Mutating a nanobody against the S1 motif domain of Vibrio vulnificus exoribonuclease 2

The target was the S1 motif domain of Vibrio vulnificus exoribonuclease 2: QTLFTGEIFDINRAGMRIRLLENGAAAFIPGSLIIDNKERIECNGDLGTVSIDKEVVYKLGDVLEVVLADVNQENRSLVAKPT

The starting nanobody, numbered sequentially along its chain, was: DVQLVESGGGLVQAGGSLRVSCAASGRPISRFGVGWFRQAPGKEREFVAAIARSDLVTYYADSVKGRFTISRDSAKNTVYLQMNSLKPEDTAVYYCAAPYFITLSGYNDPSRYSYWGQGTQVTVSS

This is the structural model for those sequences.
């Protein structure tokens, strides 16, 4: 359960992509791993924001703490979740 | 939802030390990030320090690096700001703040914080 620090470099409707500051690797944070209630979250790629209950909680360029949740074996990508 | 109360402010001579506290209620302090800001008369509120949900992730304004230390005591539901080598320029009302959501993001931007304490005055005399 190693903590990493991620910097958000991309946001789309499915979630956000981060670059891990410790090693430079990219990881994906699906919206469902931010909050397990899809009606409360909006990931807006045009604005570069993630909102919960219409409150902006993440923006492009933000840093946050994550743990690695899974490795996507189909395309060898990392999945992370906020801690 | 969460209430924050600062304490520990006071008058201290330049070169001295002081610890201010931010006691939380309504949510466990271990579940969210906390930032400290300060505002001197006639100045805008400025970032001082922040601690993420992980105690290992801390941020400091350049003007306080090496002198101030932020820490968390989850058993007391409190975040501390230890201020050493104080200067008259550190005189301000100190506020603690927490984000709407549990993750600390945009740590140095006061608009990213939704919950604020009422502040504690720190005065550093020469």
């Amino acid at each position: 359960q190693t903590l990493f620090t991620g910097e958000i470099f991309d946001i789309n409707r499915a979630g956000m992509r981060i670059r891990l500051l410790e090693n430079g690797a990219a990881a994906f944070i699906p919206g469902s791993l931010i909050i397990d209630n899809k009606e409360r979250i909006e990931c807006n790629g045009d604005l570069g924001t993630v909102s919960i209950d219409k409150e902006v909680v993440y923006k492009l360029g933000d840093v946050l703490e994550v743990v690695l949740a899974d490795v996507n074996q189909e395309n060898r990508s990392l999945v992370a979740k906020p801690t | 939802d969460v209430q924050l109360v600062e304490s520990g402010g006071g008058l201290v001579q330049a070169g001295g030390s002081l610890r201010v506290s931010c006691a939380a209620s309504g949510r466990p302090i271990s579940r969210f990030g906390v930032g400290w800001f300060r505002q001197a008369p006639g100045k805008e509120r400025e970032f001082v320090a922040a601690i993420a949900r992980s105690d290992l992730v801390t941020y400091y304004a350049d003007s306080v690096k090496g002198r101030f230390t932020i820490s968390r005591d989850s058993a007391k539901n409190t975040v501390y700001l230890q201020m050493n080598s104080l200067k008259p320029e550190d005189t301000a009302v100190y506020y603690c703040a927490a984000p709407y959501f549990i993750t600390l993001s945009g740590y140095n931007d006061p608009s990213r914080y939704s919950y604020w304490g009422q502040g504690t005055q720190v005065t550093v005399s020469s």

All structures and changes in binding were computed predictions, not measurements.

The first mutant was G106L, at a CDR3 glycine that only grazed target D62. It underperformed the starting design in silico and was dropped. No reliable pose emerged, so contacts could not explain the result, though the loop may have needed the small size or backbone freedom of glycine.

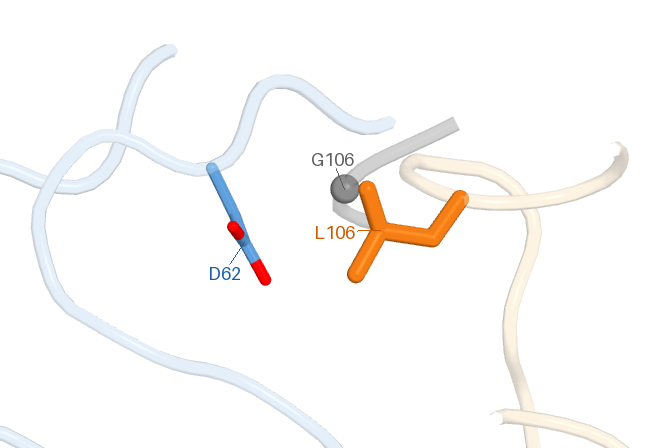
G106L near target D62, with the old side chain in gray, the new one in orange and the target in blue. Throughout, dashed lines are the polar contacts of just the one model drawn; only those that persist from model to model count as bonds in the text.

L104I changed a CDR3 leucine that lightly touched target V63 and L64. The modelled interface improved, and this mutant became the current lead. I104 packed against target V63, L64 and E65, and its backbone hydrogen-bonded to that of V63. Isoleucine favors an extended backbone, which may have helped the loop pair with this target strand.

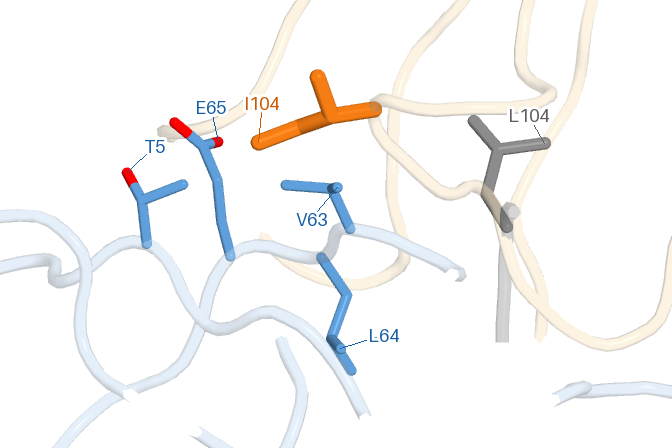
L104I with target T5, V63, L64 and E65, the old binder laid onto the new pose.

Y100D/I104D/S114R altered three CDR3 residues. In the current lead, Y100 hydrogen-bonded to target R40 and lay against target I52 and V57, I104 ran along target V63 to E65, and S114 hydrogen-bonded to target E55. The mutant scored far below the lead and could not be placed with confidence. Putting aspartates against largely nonpolar surfaces, with target E65 nearby, was a plausible cause, although no single mutation could be blamed.

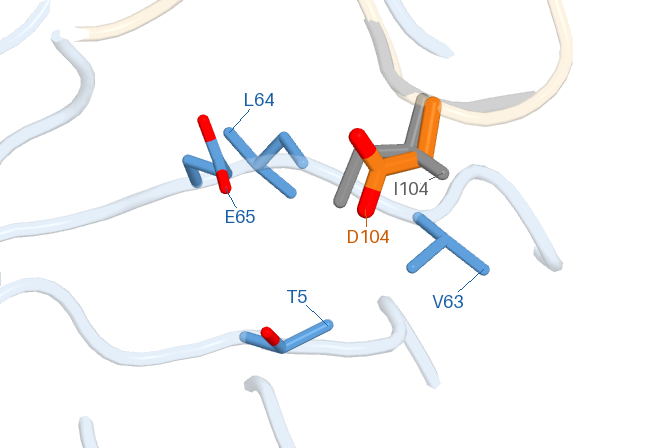
I104D with target T5, V63, L64 and E65, the mutant laid onto the earlier design's pose.

Next came S54G/F101N/Y115W. S54 in CDR2 rested on target T83, while in CDR3 F101 sat among target I34, I52, V57 and Y58, and Y115 brushed target E55. The combination was predicted to be severely damaging, and it gave no dependable pose. Taking an aromatic ring out of a hydrophobic patch made F101N the likeliest cause, but its effect was not separated from the others.

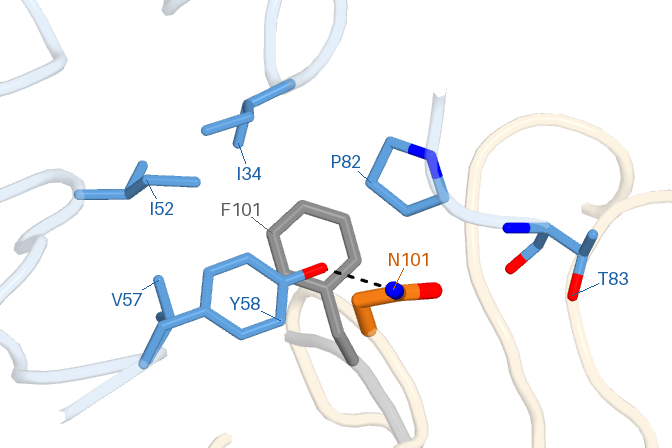
F101N with target I34, I52, V57, Y58, P82 and T83.

In G33A/I102L/S105N, neither G33 in CDR1 nor I102 in CDR3 had a steady partner on the target. S105 in CDR3 lay against target D62 and V63, hydrogen-bonding to D62 and to the V63 backbone. This mutant outperformed the current lead by a wide margin in silico, and all three mutations were carried forward. A33 still made no steady contact, and L102 only grazed target L64. N105 kept side-chain hydrogen bonds to target D62 and the V63 backbone, but not the backbone-to-backbone bond. Elsewhere, binder Y59 gained a hydrogen bond to target E65, binder V57 met target T83 and binder T103 met target D62, while I104 stopped packing against target L64. The gain may have come from a subtle resettling of the interface, and this mutant alone could not assign the credit.

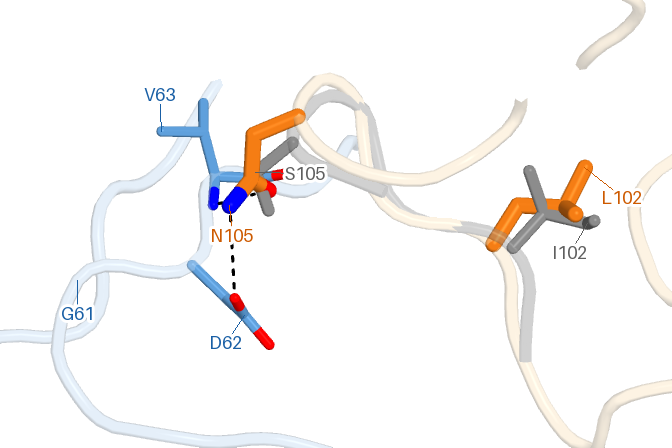
S105N and I102L with target G61, D62 and V63.

R53Q replaced a CDR2 arginine that hydrogen-bonded to the backbone of target I34. The modelled interface deteriorated sharply. Q53 made only faint contact with target T83. Binder V57 lost target T83, Y59 lost its bond to target E65, and N105 exchanged its bond to target D62 for one to the target G61 backbone. The long arginine probably provided an anchor that glutamine could not reach.

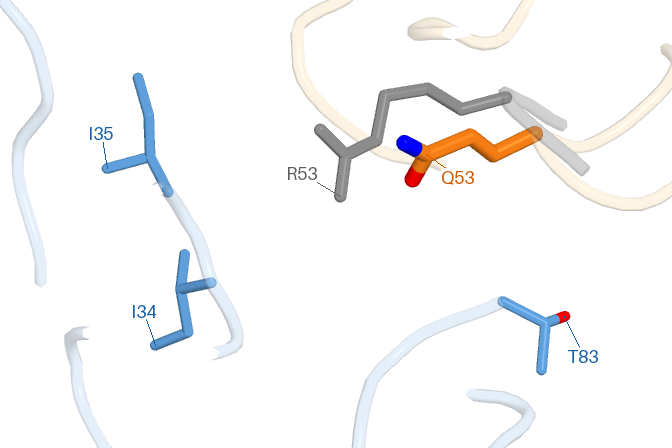
R53Q with target I34, I35 and T83.

R112G removed a CDR3 side chain that formed a salt bridge with target D62 while lying near the like charge of target K59. It scored far below the current lead. G112 had no lasting contact, and although I104 picked up target T5, the hydrogen bonds from Y59 to target E65 and from N105 to target D62 disappeared. The salt bridge apparently outweighed any repulsion from the lysine, and glycine may also have loosened the loop.

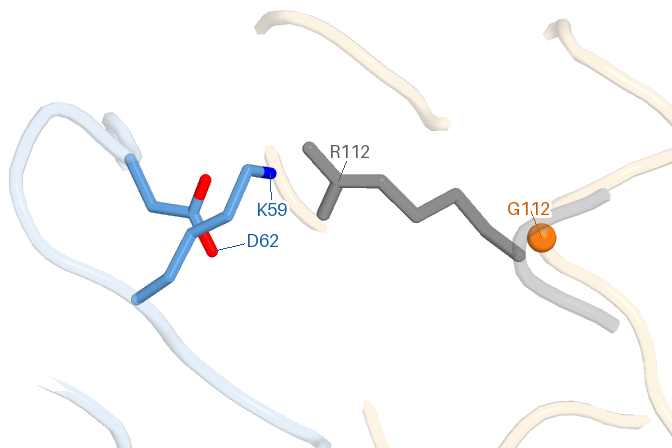
R112G with target K59 and D62.

L56I altered a CDR2 leucine in slight contact with Q1 and L3 at the target's N terminus. The mutant underperformed the current lead in silico. I56 actually packed more definitely against target L3, so the contacts did not explain the result. Branching next to the backbone may have suited this loop position poorly.

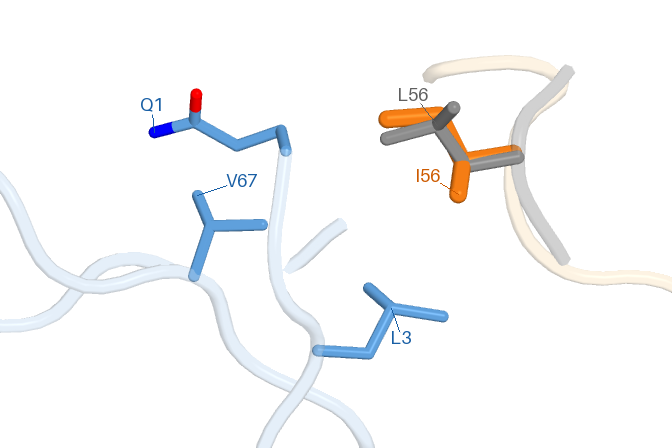
L56I with target Q1, L3 and V67.

I104Y returned to the CDR3 isoleucine, which paired with the backbone of target V63 and packed against V63 and E65. The substitution was predicted to be highly damaging. Y104 kept its interactions with target V63 but lost E65, and N105 gained a hydrogen bond to the target G61 backbone. With the backbone pairing intact, the likely problem was a ring that fitted the strand less well than the compact isoleucine.

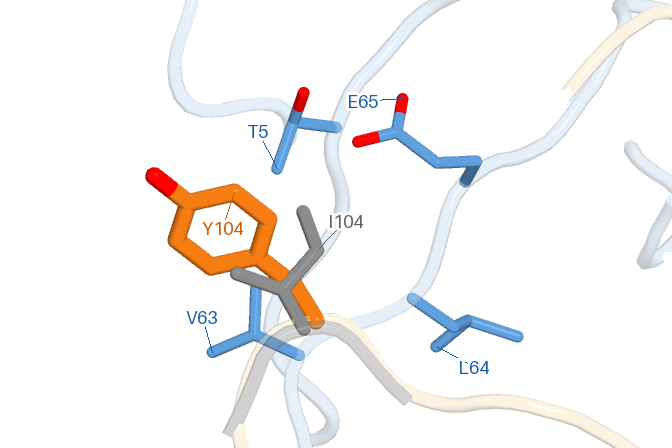
I104Y with target T5, V63, L64 and E65.

Y115K changed a tyrosine at the end of CDR3 that only skimmed target E55. It scored below the current lead. K115 formed no salt bridge with the glutamate, nor any other steady contact. A nearby opposite charge did not guarantee pairing, and the tyrosine may have helped support the loop.

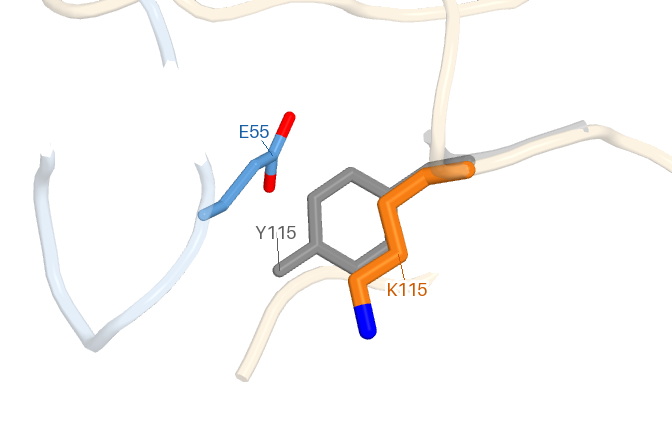
Y115K with target E55.

R31S/L56D/I104V involved all three CDRs. R31 in CDR1 lay against target I35 and formed a salt bridge with target D36, L56 grazed target Q1 and L3, and I104 held target V63 and E65. The modelled interface deteriorated greatly, and the pose shifted. S31 and D56 had no steady contacts, V104 lost the backbone pairing and merely brushed target E65, and binder V57 no longer packed against E65. Losing either the salt bridge or the strand pairing could have moved the binder, but the effects were not separable.

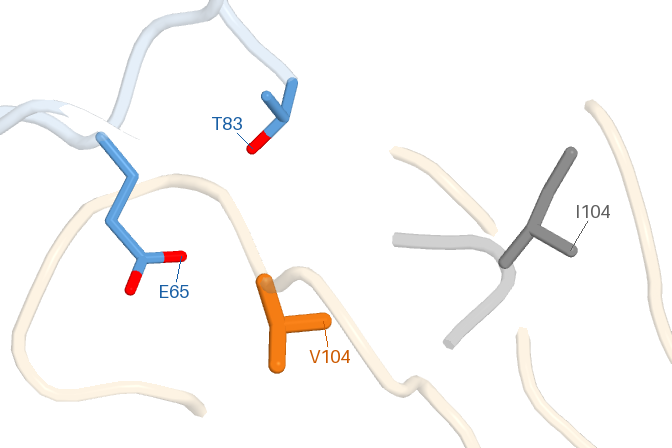
I104V with target E65 and T83, the old binder laid onto the new pose.

Y100F/F101Y/S114G lay entirely in CDR3. Y100 covered target I35, I52 and V57, F101 nestled among target I34, I52, V57, Y58 and P82, and S114 hydrogen-bonded to target E55. In silico, the mutant heavily underperformed the current lead. F100 packed against target R40 and I52, and Y101 added a hydrogen bond to the target I34 backbone, but neither ring retained target V57. G114 made no steady contact. Binder R53 gained target T83 as binder V57 lost it, and Y59 lost its bond to target E65. The new hydrogen bond seemingly could not repay these combined losses.

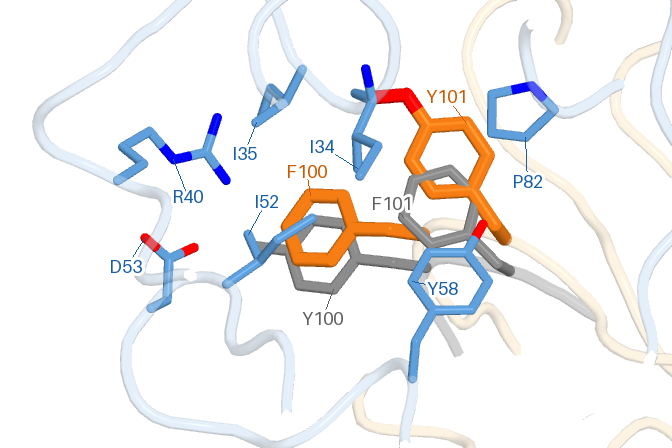
F101Y and Y100F with target I34, I35, R40, I52, D53, Y58 and P82.

L56W put a large aromatic residue in place of the CDR2 leucine that lightly touched target Q1 and L3. It scored far below the current lead. W56 packed against both residues, so, as with L56I, added contact did not account for the outcome. Packing on a possibly mobile chain end may have offered little, while leucine may have suited the binder's own loop better.

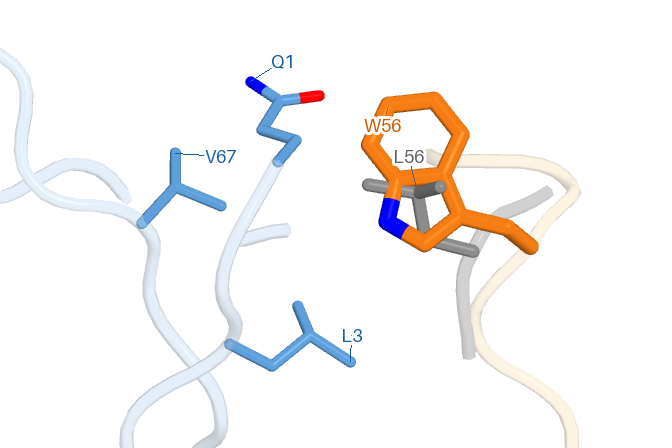
L56W with target Q1, L3 and V67.

In R27L/S54W/N105D, R27 in CDR1 had no steady contact, S54 rested on target T83, and N105 hydrogen-bonded to target D62 and the V63 backbone. The set was predicted to be very damaging, and no trustworthy pose was found. D105 could have been repelled by target D62 and lacked the donor group of asparagine, while W54 may have crowded target T83. Neither idea was tested alone.

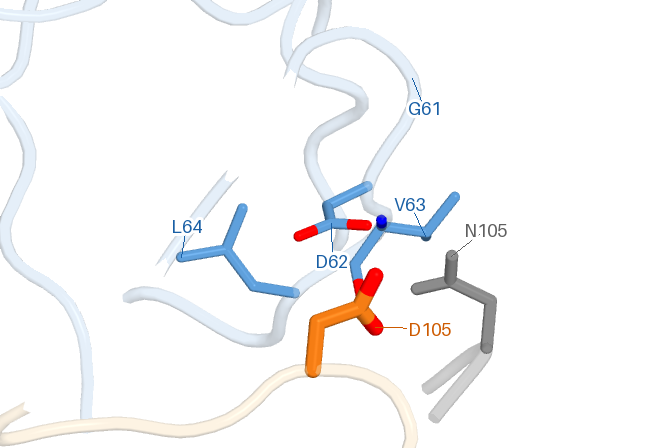
N105D with target G61, D62, V63 and L64, the mutant laid onto the earlier design's pose.

L56V/T103D/R112Y changed the leucine beside target Q1 and L3, the CDR3 threonine lying against target Y58 and D62, and the arginine paired with D62. The mutant scored far below the current lead, and its placement was uncertain. Adding a negative charge beside target D62 while removing its positive partner was a reasonable explanation, although each mutation's share remained unknown.

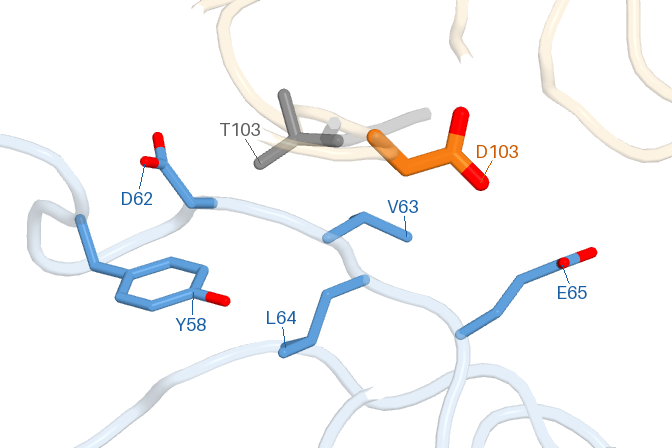
T103D with target Y58, D62, V63, L64 and E65.

N105S restored the original serine where asparagine touched target D62 and hydrogen-bonded to it and to the V63 backbone. The modelled interface deteriorated markedly. S105 kept those interactions and added a backbone-to-backbone bond with target V63, while T103 lost its packing against target D62. These small differences did not readily explain so large an effect. The reversion did isolate N105 as important alongside A33 and L102, perhaps because it positioned the surrounding loop.

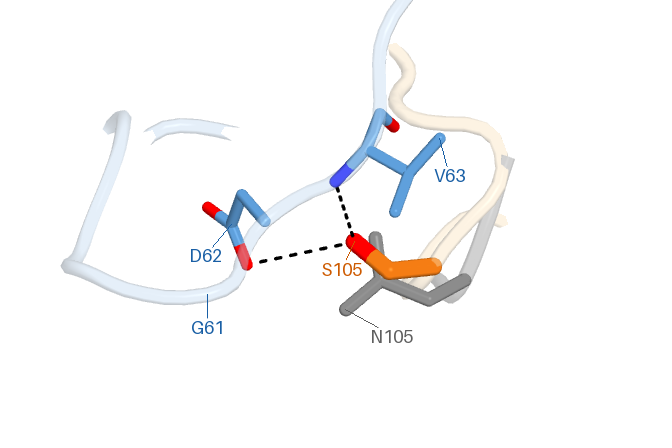
N105S with target G61, D62 and V63.

The best design overall carried G33A/I102L/L104I/S105N, scored far above the starting nanobody and had a confidently predicted interface. Its sequence was: DVQLVESGGGLVQAGGSLRVSCAASGRPISRFAVGWFRQAPGKEREFVAAIARSDLVTYYADSVKGRFTISRDSAKNTVYLQMNSLKPEDTAVYYCAAPYFLTINGYNDPSRYSYWGQGTQVTVSS

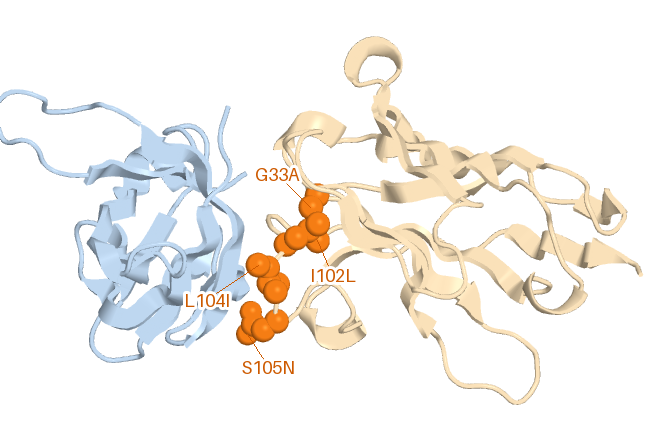
The whole final complex, with the target in pale blue, the binder in pale orange and the side chains that differ from the start as orange spheres.

The predictions favored a binder whose CDR3 covered the target's hydrophobic patch and followed its strand from D62 to E65. On the patch, formed by target I34, I35, I52, V57, Y58 and P82, they favored keeping the aromatic Y100 and F101, although these were changed only in combinations. Along the strand, they preferred isoleucine at binder position 104 to leucine or tyrosine, the neutral amide of asparagine at 105 to serine, and arginine at 112 to pair with target D62, with the uncharged T103 packed nearby.

Around that core, the predictions favored the long R53 side chain reaching the target I34 backbone, and keeping binder L56, G106 and Y115 despite their sparse contacts. The best model also joined binder R31 to target D36, Y59 to target E65 and S114 to target E55, with binder S54 and V57 resting on target T83. Every mutant that introduced an aspartate fared far worse, always alongside other mutations, which suggested avoiding negative charge near the patch and the acidic strand. The predictions also argued against extra bulk at binder positions 56, 104 and 106, and against treating an added contact as an improvement in itself.